# Substitutions in a minibinder against a SecDF P1 head subdomain protein

The target is a SecDF P1 head subdomain domain-containing protein from Microbacterium.

Target sequence: MSRRTLPTMFLLAAVAAGAAGCAMPWTPAGGKSGPLTADLTFAAVVEQTDQECPAGDATAFDTSWPGEDGAAQCTFVDPDEQFIVTSGEIELVVPEGEDGTAQNYVTISLDDADATVLAELTETLVDRPQPQNQLAIIIDGEVESMPAVMEPIVDSEMQISGGNDMSTVYDKLTG

Starting binder: MSFKILKIKLDDFEVYVRYFDKKEVDFEKYLKYLEEYKKLGKRGDIIAQLDDGDQLHIIFDAKDKRIFIDVFPKR

Structure prediction before any mutation:
């Protein structure tokens, strides 16, 4: 009885731990990102009124939110102090917060050229009296937000937060 | 990314500082913007980019008497 049995070696010890080094991409739960596809405009606010926008006025914009008690409202912008974003990356961030006060927000990432224009625009707003210190964030021809700028935005990123439904804002931007 | 909350009481308002990935928060740093916001009559939001590159929003919720100070770190 001569059998050369080849020993079957189970090489289960070849678990490479080297990839554990790493800088794994961080992905927030429930978040998403995509390219800007909507028309996005940043503009200096001139005035807000409690009246319907006049027809045919290219400086007059409706808002995405209703006026007090359902009243009409209109936002007027400076046609010489605005710009249309040429490209961007949009992120819906869904943070894990403490005690149930967490809110979603949207990050808009601009290229360097657009970020420079935004910085120059916000630098002109800071010292103005309200409402002329407000920056209109216009998505597809409708004002989504009008924050008062207290310090210039000099980075390539801007956040939208607050009372608006941020999932809806993301969907408008990435459409 | 983690999200942390510092909650304080100011008059009849609850103030929530919501901050991301910061070990410690110096709340005194943000109080000047809250005072400027009060001068604006608590209408609409404010936005500011801070000296350290963080972005700050102040959001007023009059219905529930809450103020949110959102601090977004520079990436």
């Amino acid at each position: 009885m001569s059998r050369r049995t080849l020993p079957t070696m189970f090489l289960l010890a070849a678990v490479a731990a080297g990839a554990a080094g790493c800088a794994m991409p961080w992905t927030p739960a429930g978040g998403k990102s995509g390219p800007l596809t909507a028309d996005l405009t940043f503009a200096a606010v001139v005035e807000q009124t409690d009246q319907e926008c006049p027809a045919g006025d290219a400086t007059a914009f409706d808002t995405s939110w209703p006026g007090e008690d359902g009243a009409a409202q209109c936002t007027f912008v400076d046609p010489d102090e605005q710009f249309i974003v040429t490209s961007g990356e949009i992120e819906l961030v869904v943070p894990e917060g403490e005690d149930g006060t967490a809110q979603n927000y949207v990050t808009i990432s601009l290229d360097d050229a657009d970020a420079t224009v935004l910085a120059e625009l916000t630098e002109t707003l800071v010292d103005r009296p309200q409402p002329q210190n407000q920056l209109a964030i216009i998505i597809d021809g409708e004002v989504e937000s009008m924050p008062a700028v207290m310090e210039p935005i000099v980075d390539s990123e801007m956040q939208i937060s607050g009372g608006n439904d941020m999932s809806t804002v993301y969907d408008k931007l990435t459409g | 990314m983690s999200f942390k909350i510092l909650k304080i009481k100011l008059d009849d308002f609850e103030v929530y500082v919501r901050y991301f990935d910061k070990k410690e928060v110096d709340f005194e740093k943000y109080l000047k913007y809250l005072e400027e916001y009060k001068k604006l009559g608590k209408r609409g939001d404010i936005i500011a980019q801070l000296d350290d590159g963080d972005q700050l929003h102040i959001i007023f919720d009059a219905k529930d008497k809450r103020i949110f100070i959102d601090v977004f770190p520079k990436r």

All structures and effects described here come from computational predictions of the binding interface, not from measurements.

## Strand 3 and the chain ends

Introducing Q49L and R75N into the starting binder, the first incumbent, greatly lowers its predicted affinity. In the incumbent, Q49 on strand 3 hydrogen-bonds to the backbone of target V154 and D155, while the terminal R75 forms salt bridges with target E91 and E157. Leucine cannot make those hydrogen bonds, and asparagine has no charge. Either loss could matter, but the mutant cannot be placed reliably on the target.

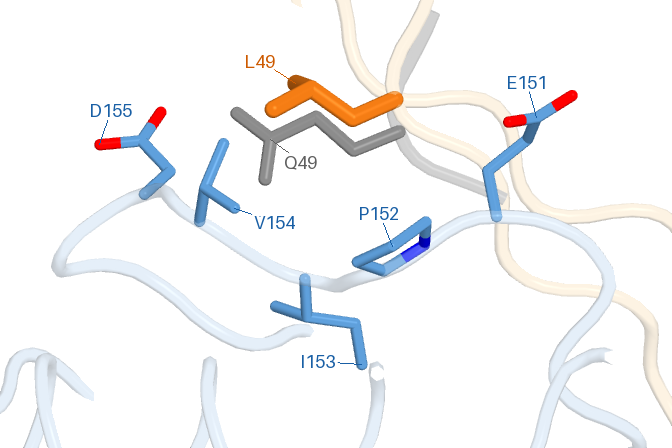
Q49L beside target I153, V154 and D155, with the old side chain in gray, the new one in orange and target residues in blue. Here and below, any dashes link polar atoms that lie close in one sampled model; a bond that most other predictions lack is treated as absent in the text.

The mutant carrying F3Y and D70E is predicted to bind about as well as the incumbent, which stays. Y3 still rests against target P95 and G97 and adds a backbone hydrogen bond with E96. On strand 5, the longer E70 gives up the hydrogen bond to target S161 and only grazes Q103. The changes may offset each other, or both may be minor.

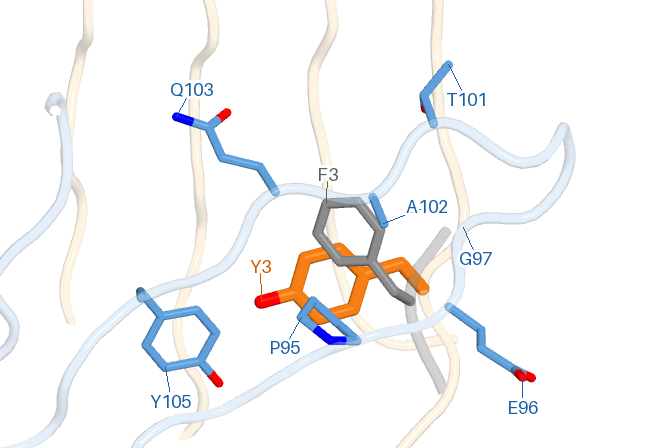
F3Y near target P95, E96, G97 and A102.

With I47F and R75H, predicted recognition of the target is poorer than in the incumbent. F47 preserves the backbone pairing of strand 3 with target A148 and M150, and reaches I137 while losing V149. H75 still touches target E157 but forms no salt bridges, and binder R18 loses its hydrogen bonds to target T101 and Q103. The bulkier ring, the lost charge or both may be responsible.

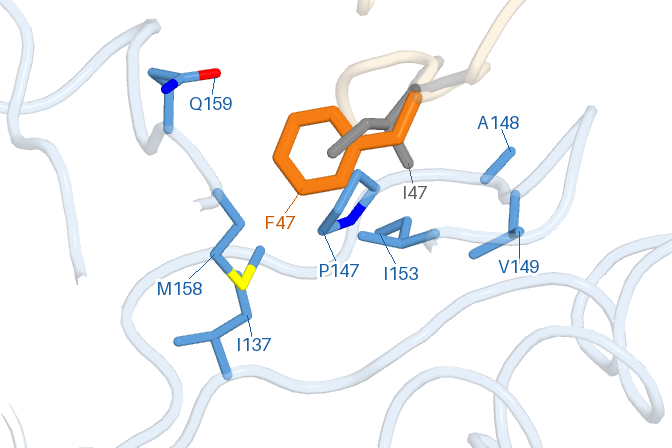
I47F among target I137, P147, V149, I153 and M158.

## The central strands

Introducing Q49R and H57Q lowers the predicted affinity. The original H57, on strand 4, hydrogen-bonds to target S161 and the backbone of Q159. Both replacements can form hydrogen bonds, yet no dependable complex emerges. Polarity alone seems insufficient, perhaps because the bonding groups must lie at the right distance from the strand.

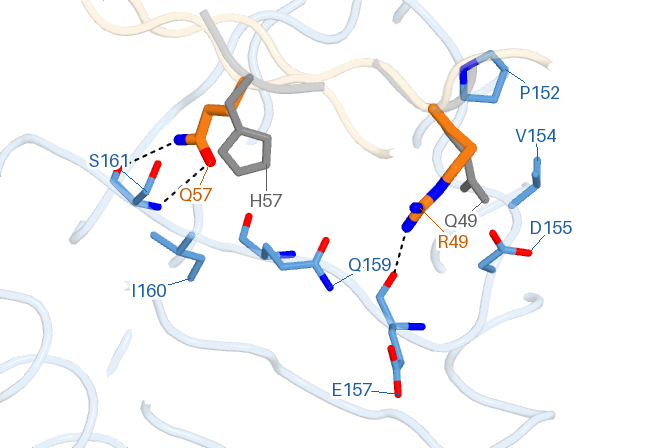
Q49R and H57Q near target V154, D155, Q159 and S161.

Set against the incumbent, the mutant with R18H and A48V is expected to bind more weakly. R18 on strand 2 reaches target Q103 and the backbone of T101, whereas the shorter histidine only brushes T101. V48 keeps alanine's contacts with target M150 and E151, but its neighbor Q49 loses its backbone partners, possibly because the added bulk shifts the strand.

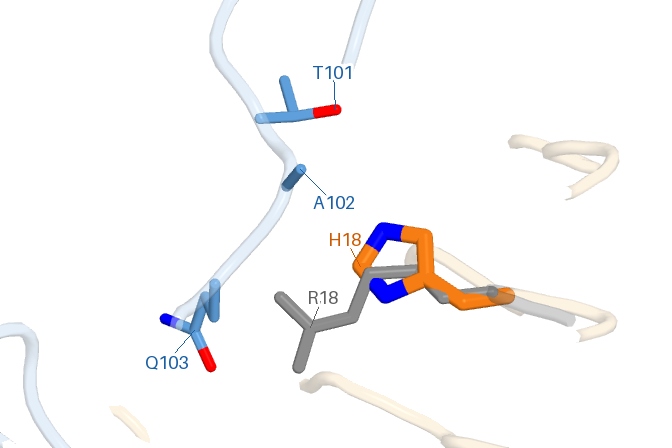
R18H beside target T101, A102 and Q103.

In the mutant bearing F3M and I47P, predicted recognition is far poorer, and no reliable binding mode is found. Proline lacks the amide hydrogen needed for regular strand pairing, so it plausibly disrupts the backbone bonds between position 47 and target A148 and M150. Methionine also removes the ring that lies against target P95, so the loss cannot be assigned to proline alone.

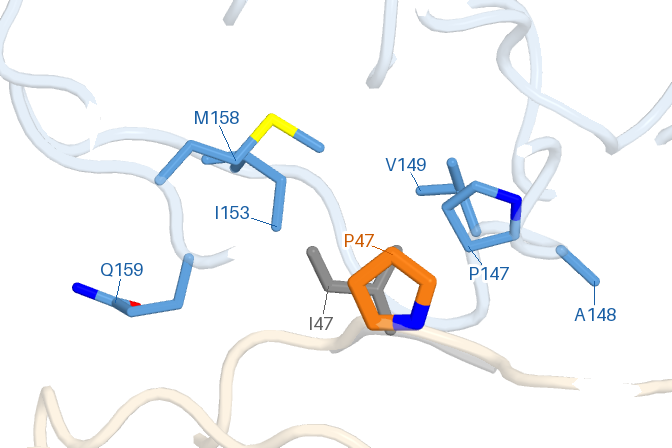
I47P near target P147, A148 and V149, with the mutant laid onto the earlier design's pose.

Introducing I47L and A48V reduces the modelled affinity. L47 retains the backbone pairing and most of the hydrophobic contacts but, like F47, loses target V149. V48 again finds no new partner, and binder Q49 no longer packs against target D155. Both mutants containing V48 thus disturb Q49, although neither tests valine alone.

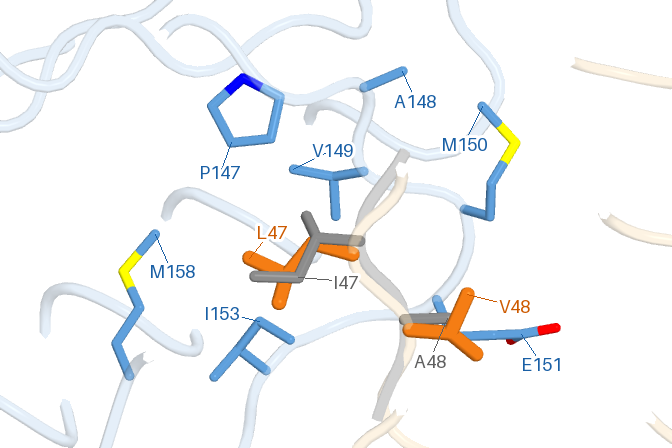
I47L and A48V against target V149, M150, E151 and I153.

The mutant combining H57N and I59F is predicted to bind far more tightly and becomes the incumbent. The compact N57 keeps histidine's hydrogen bonds to target S161 and the Q159 backbone. F59 covers target S161 and G162, as isoleucine did, and a flat ring may suit the backbone exposed at a glycine. Binder F68 now meets target Q103, and R18 switches to that residue's backbone. These modest rearrangements do not fully explain so large a gain, nor show which substitution supplies it.

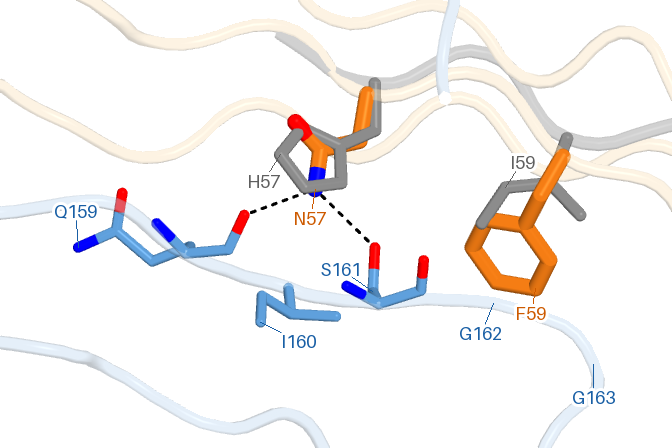
H57N and I59F along target Q159, S161 and G162.

With I47K and Q49Y, predicted recognition is much poorer than in the new incumbent. K47 hydrogen-bonds to the backbone of target Q159 but loses V149 and I153, and it brings a charge into hydrophobic surroundings. Y49 trades glutamine's hydrogen bonds with target V154 and D155 for bonding to the E157 backbone. Farther away, binder I5, Y16 and R18 lose their hold on target T101.

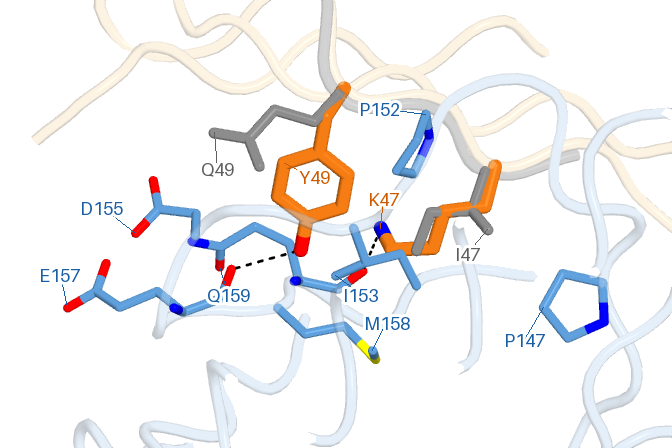
I47K and Q49Y near target I153, D155, E157 and Q159.

## The N-terminal segment and the helix

Introducing M1R and I5V raises the predicted affinity, and both substitutions are carried forward. R1 retains methionine's backbone bond with target E96, while its long side chain lies against V93 and hydrogen-bonds to Y105. The smaller V5 on strand 1 makes only marginal contact with target T101, where isoleucine packed. The contacts point to arginine as the likelier contributor, though it is not tested alone.

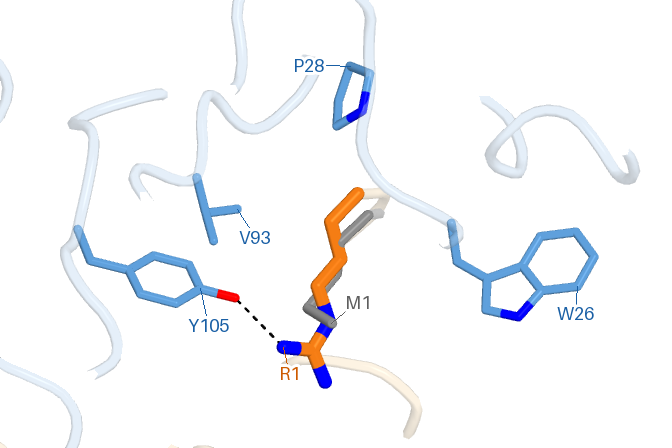
M1R near target V93 and Y105, with the old binder laid onto the new pose.

Compared with this incumbent, the mutant with K32H and E36D is expected to bind more weakly. K32 on the helix forms a salt bridge with target E151, whereas the shorter, mostly neutral histidine makes no lasting contact. D36 still lies against target M150, as glutamate did. The missing charge pair is the more evident explanation.

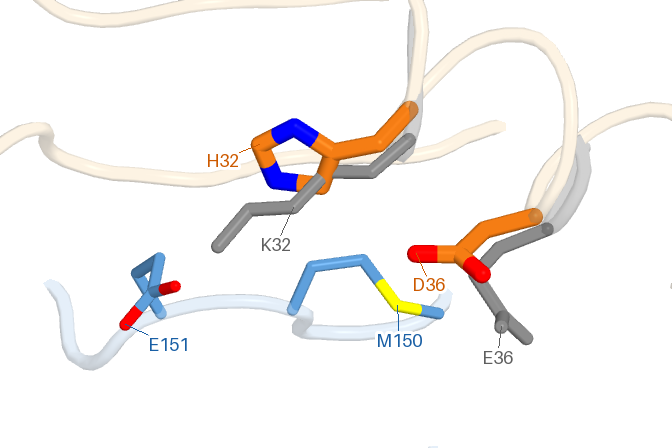
K32H and E36D beside target M150 and E151.

In the mutant with S2A and L6F, predicted recognition is poorer. Neither original residue engages the target steadily, and afterwards A2 only skims target E96 while F6 remains out of contact. Binder L40 loses target Q130, but the direct contacts offer little explanation.

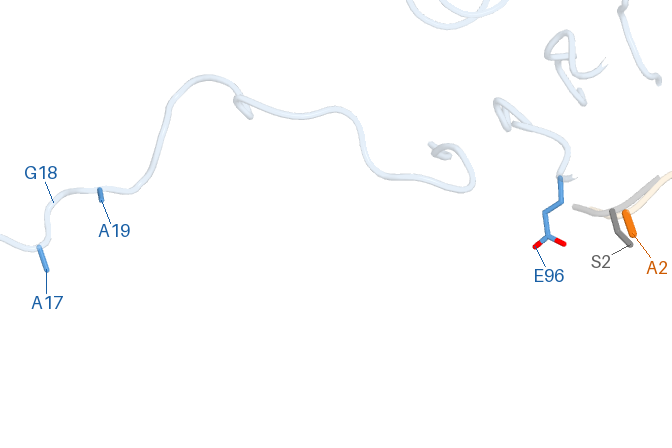
S2A with target A17, G18, A19 and E96.

Introducing L10F and L31A leaves the predicted affinity about the same, and the incumbent is kept. These positions, on strand 1 and the helix, have no persistent target contact before or after, which is consistent with the neutral result.

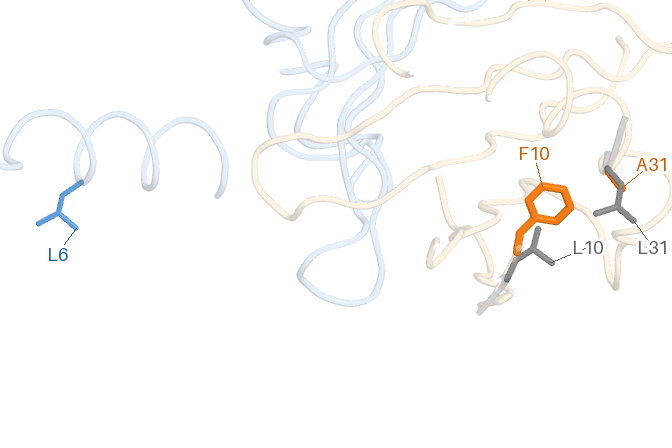
L10F and L31A, shown with target L6.

The mutant pairing F3Y with G44I is predicted to bind more tightly and replaces the incumbent. Y3 keeps the ring's contacts along the target loop from P95 to A102 and adds hydrogen bonds to T101 and the backbone of T101 and A102. In the loop before strand 3, I44 reaches target Q130 and Q134, which glycine could not. F3Y brought no net gain alongside D70E in the starting binder, so the benefit may come from I44, from tyrosine in its new setting, or from both.

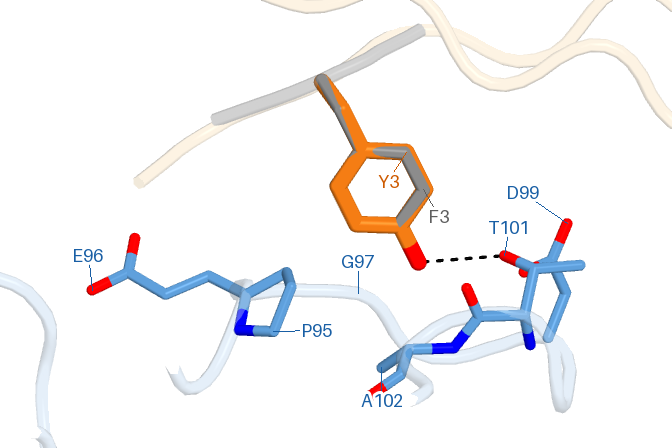
F3Y against target P95, E96, G97, T101 and A102.

With Y3I and I46M, predicted recognition is poorer than in the incumbent. I3 touches only target P95, losing the rest of the loop and tyrosine's hydrogen bonds. M46 lies against target M150 just as isoleucine did, which suggests that the cost arises mainly at position 3.

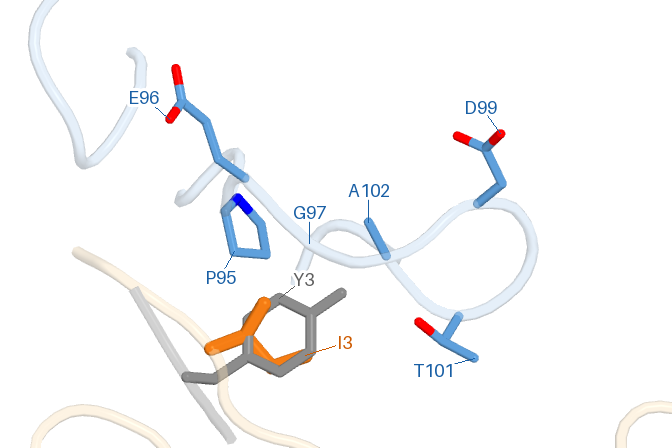
Y3I beside target P95, E96, G97, T101 and A102.

## What the target wants from a binder

The best design carries M1R, F3Y, I5V, G44I, H57N and I59F, and is predicted to bind far better than the starting binder.

Final binder: RSYKVLKIKLDDFEVYVRYFDKKEVDFEKYLKYLEEYKKLGKRIDIIAQLDDGDQLNIFFDAKDKRIFIDVFPKR

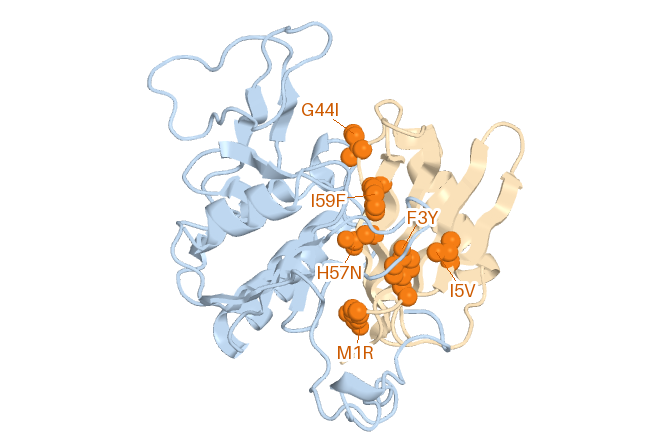
The whole final complex, with the target in pale blue, the binder in pale orange and the side chains that differ from the start as orange spheres.

Because the substitutions come in pairs, preferences at single positions remain inferences. The predictions favor a binder whose strand 3 pairs with the backbone of target A148 and M150. They favor isoleucine at 47 against target P147, V149 and I153, a small alanine at 48, and glutamine at 49 to bond with V154 and D155. On strand 4, they favor a compact polar N57 together with an aromatic F59 over target S161 and G162.

Around this core, the models prefer an aromatic residue at 3 against the target's P95 loop, and long arginines at 1 and 18 to reach target Y105 and T101. They also favor I44 against target Q130 and Q134, and positive charges at 32 and 75 facing target glutamates.

The predictions argue against proline, charge or altered hydrophobic shape at 47, extra bulk at 48, and replacing Q49. Removing the ring at 3 or shortening the basic side chains at 18, 32 and 75 likewise accompanies weaker predicted binding.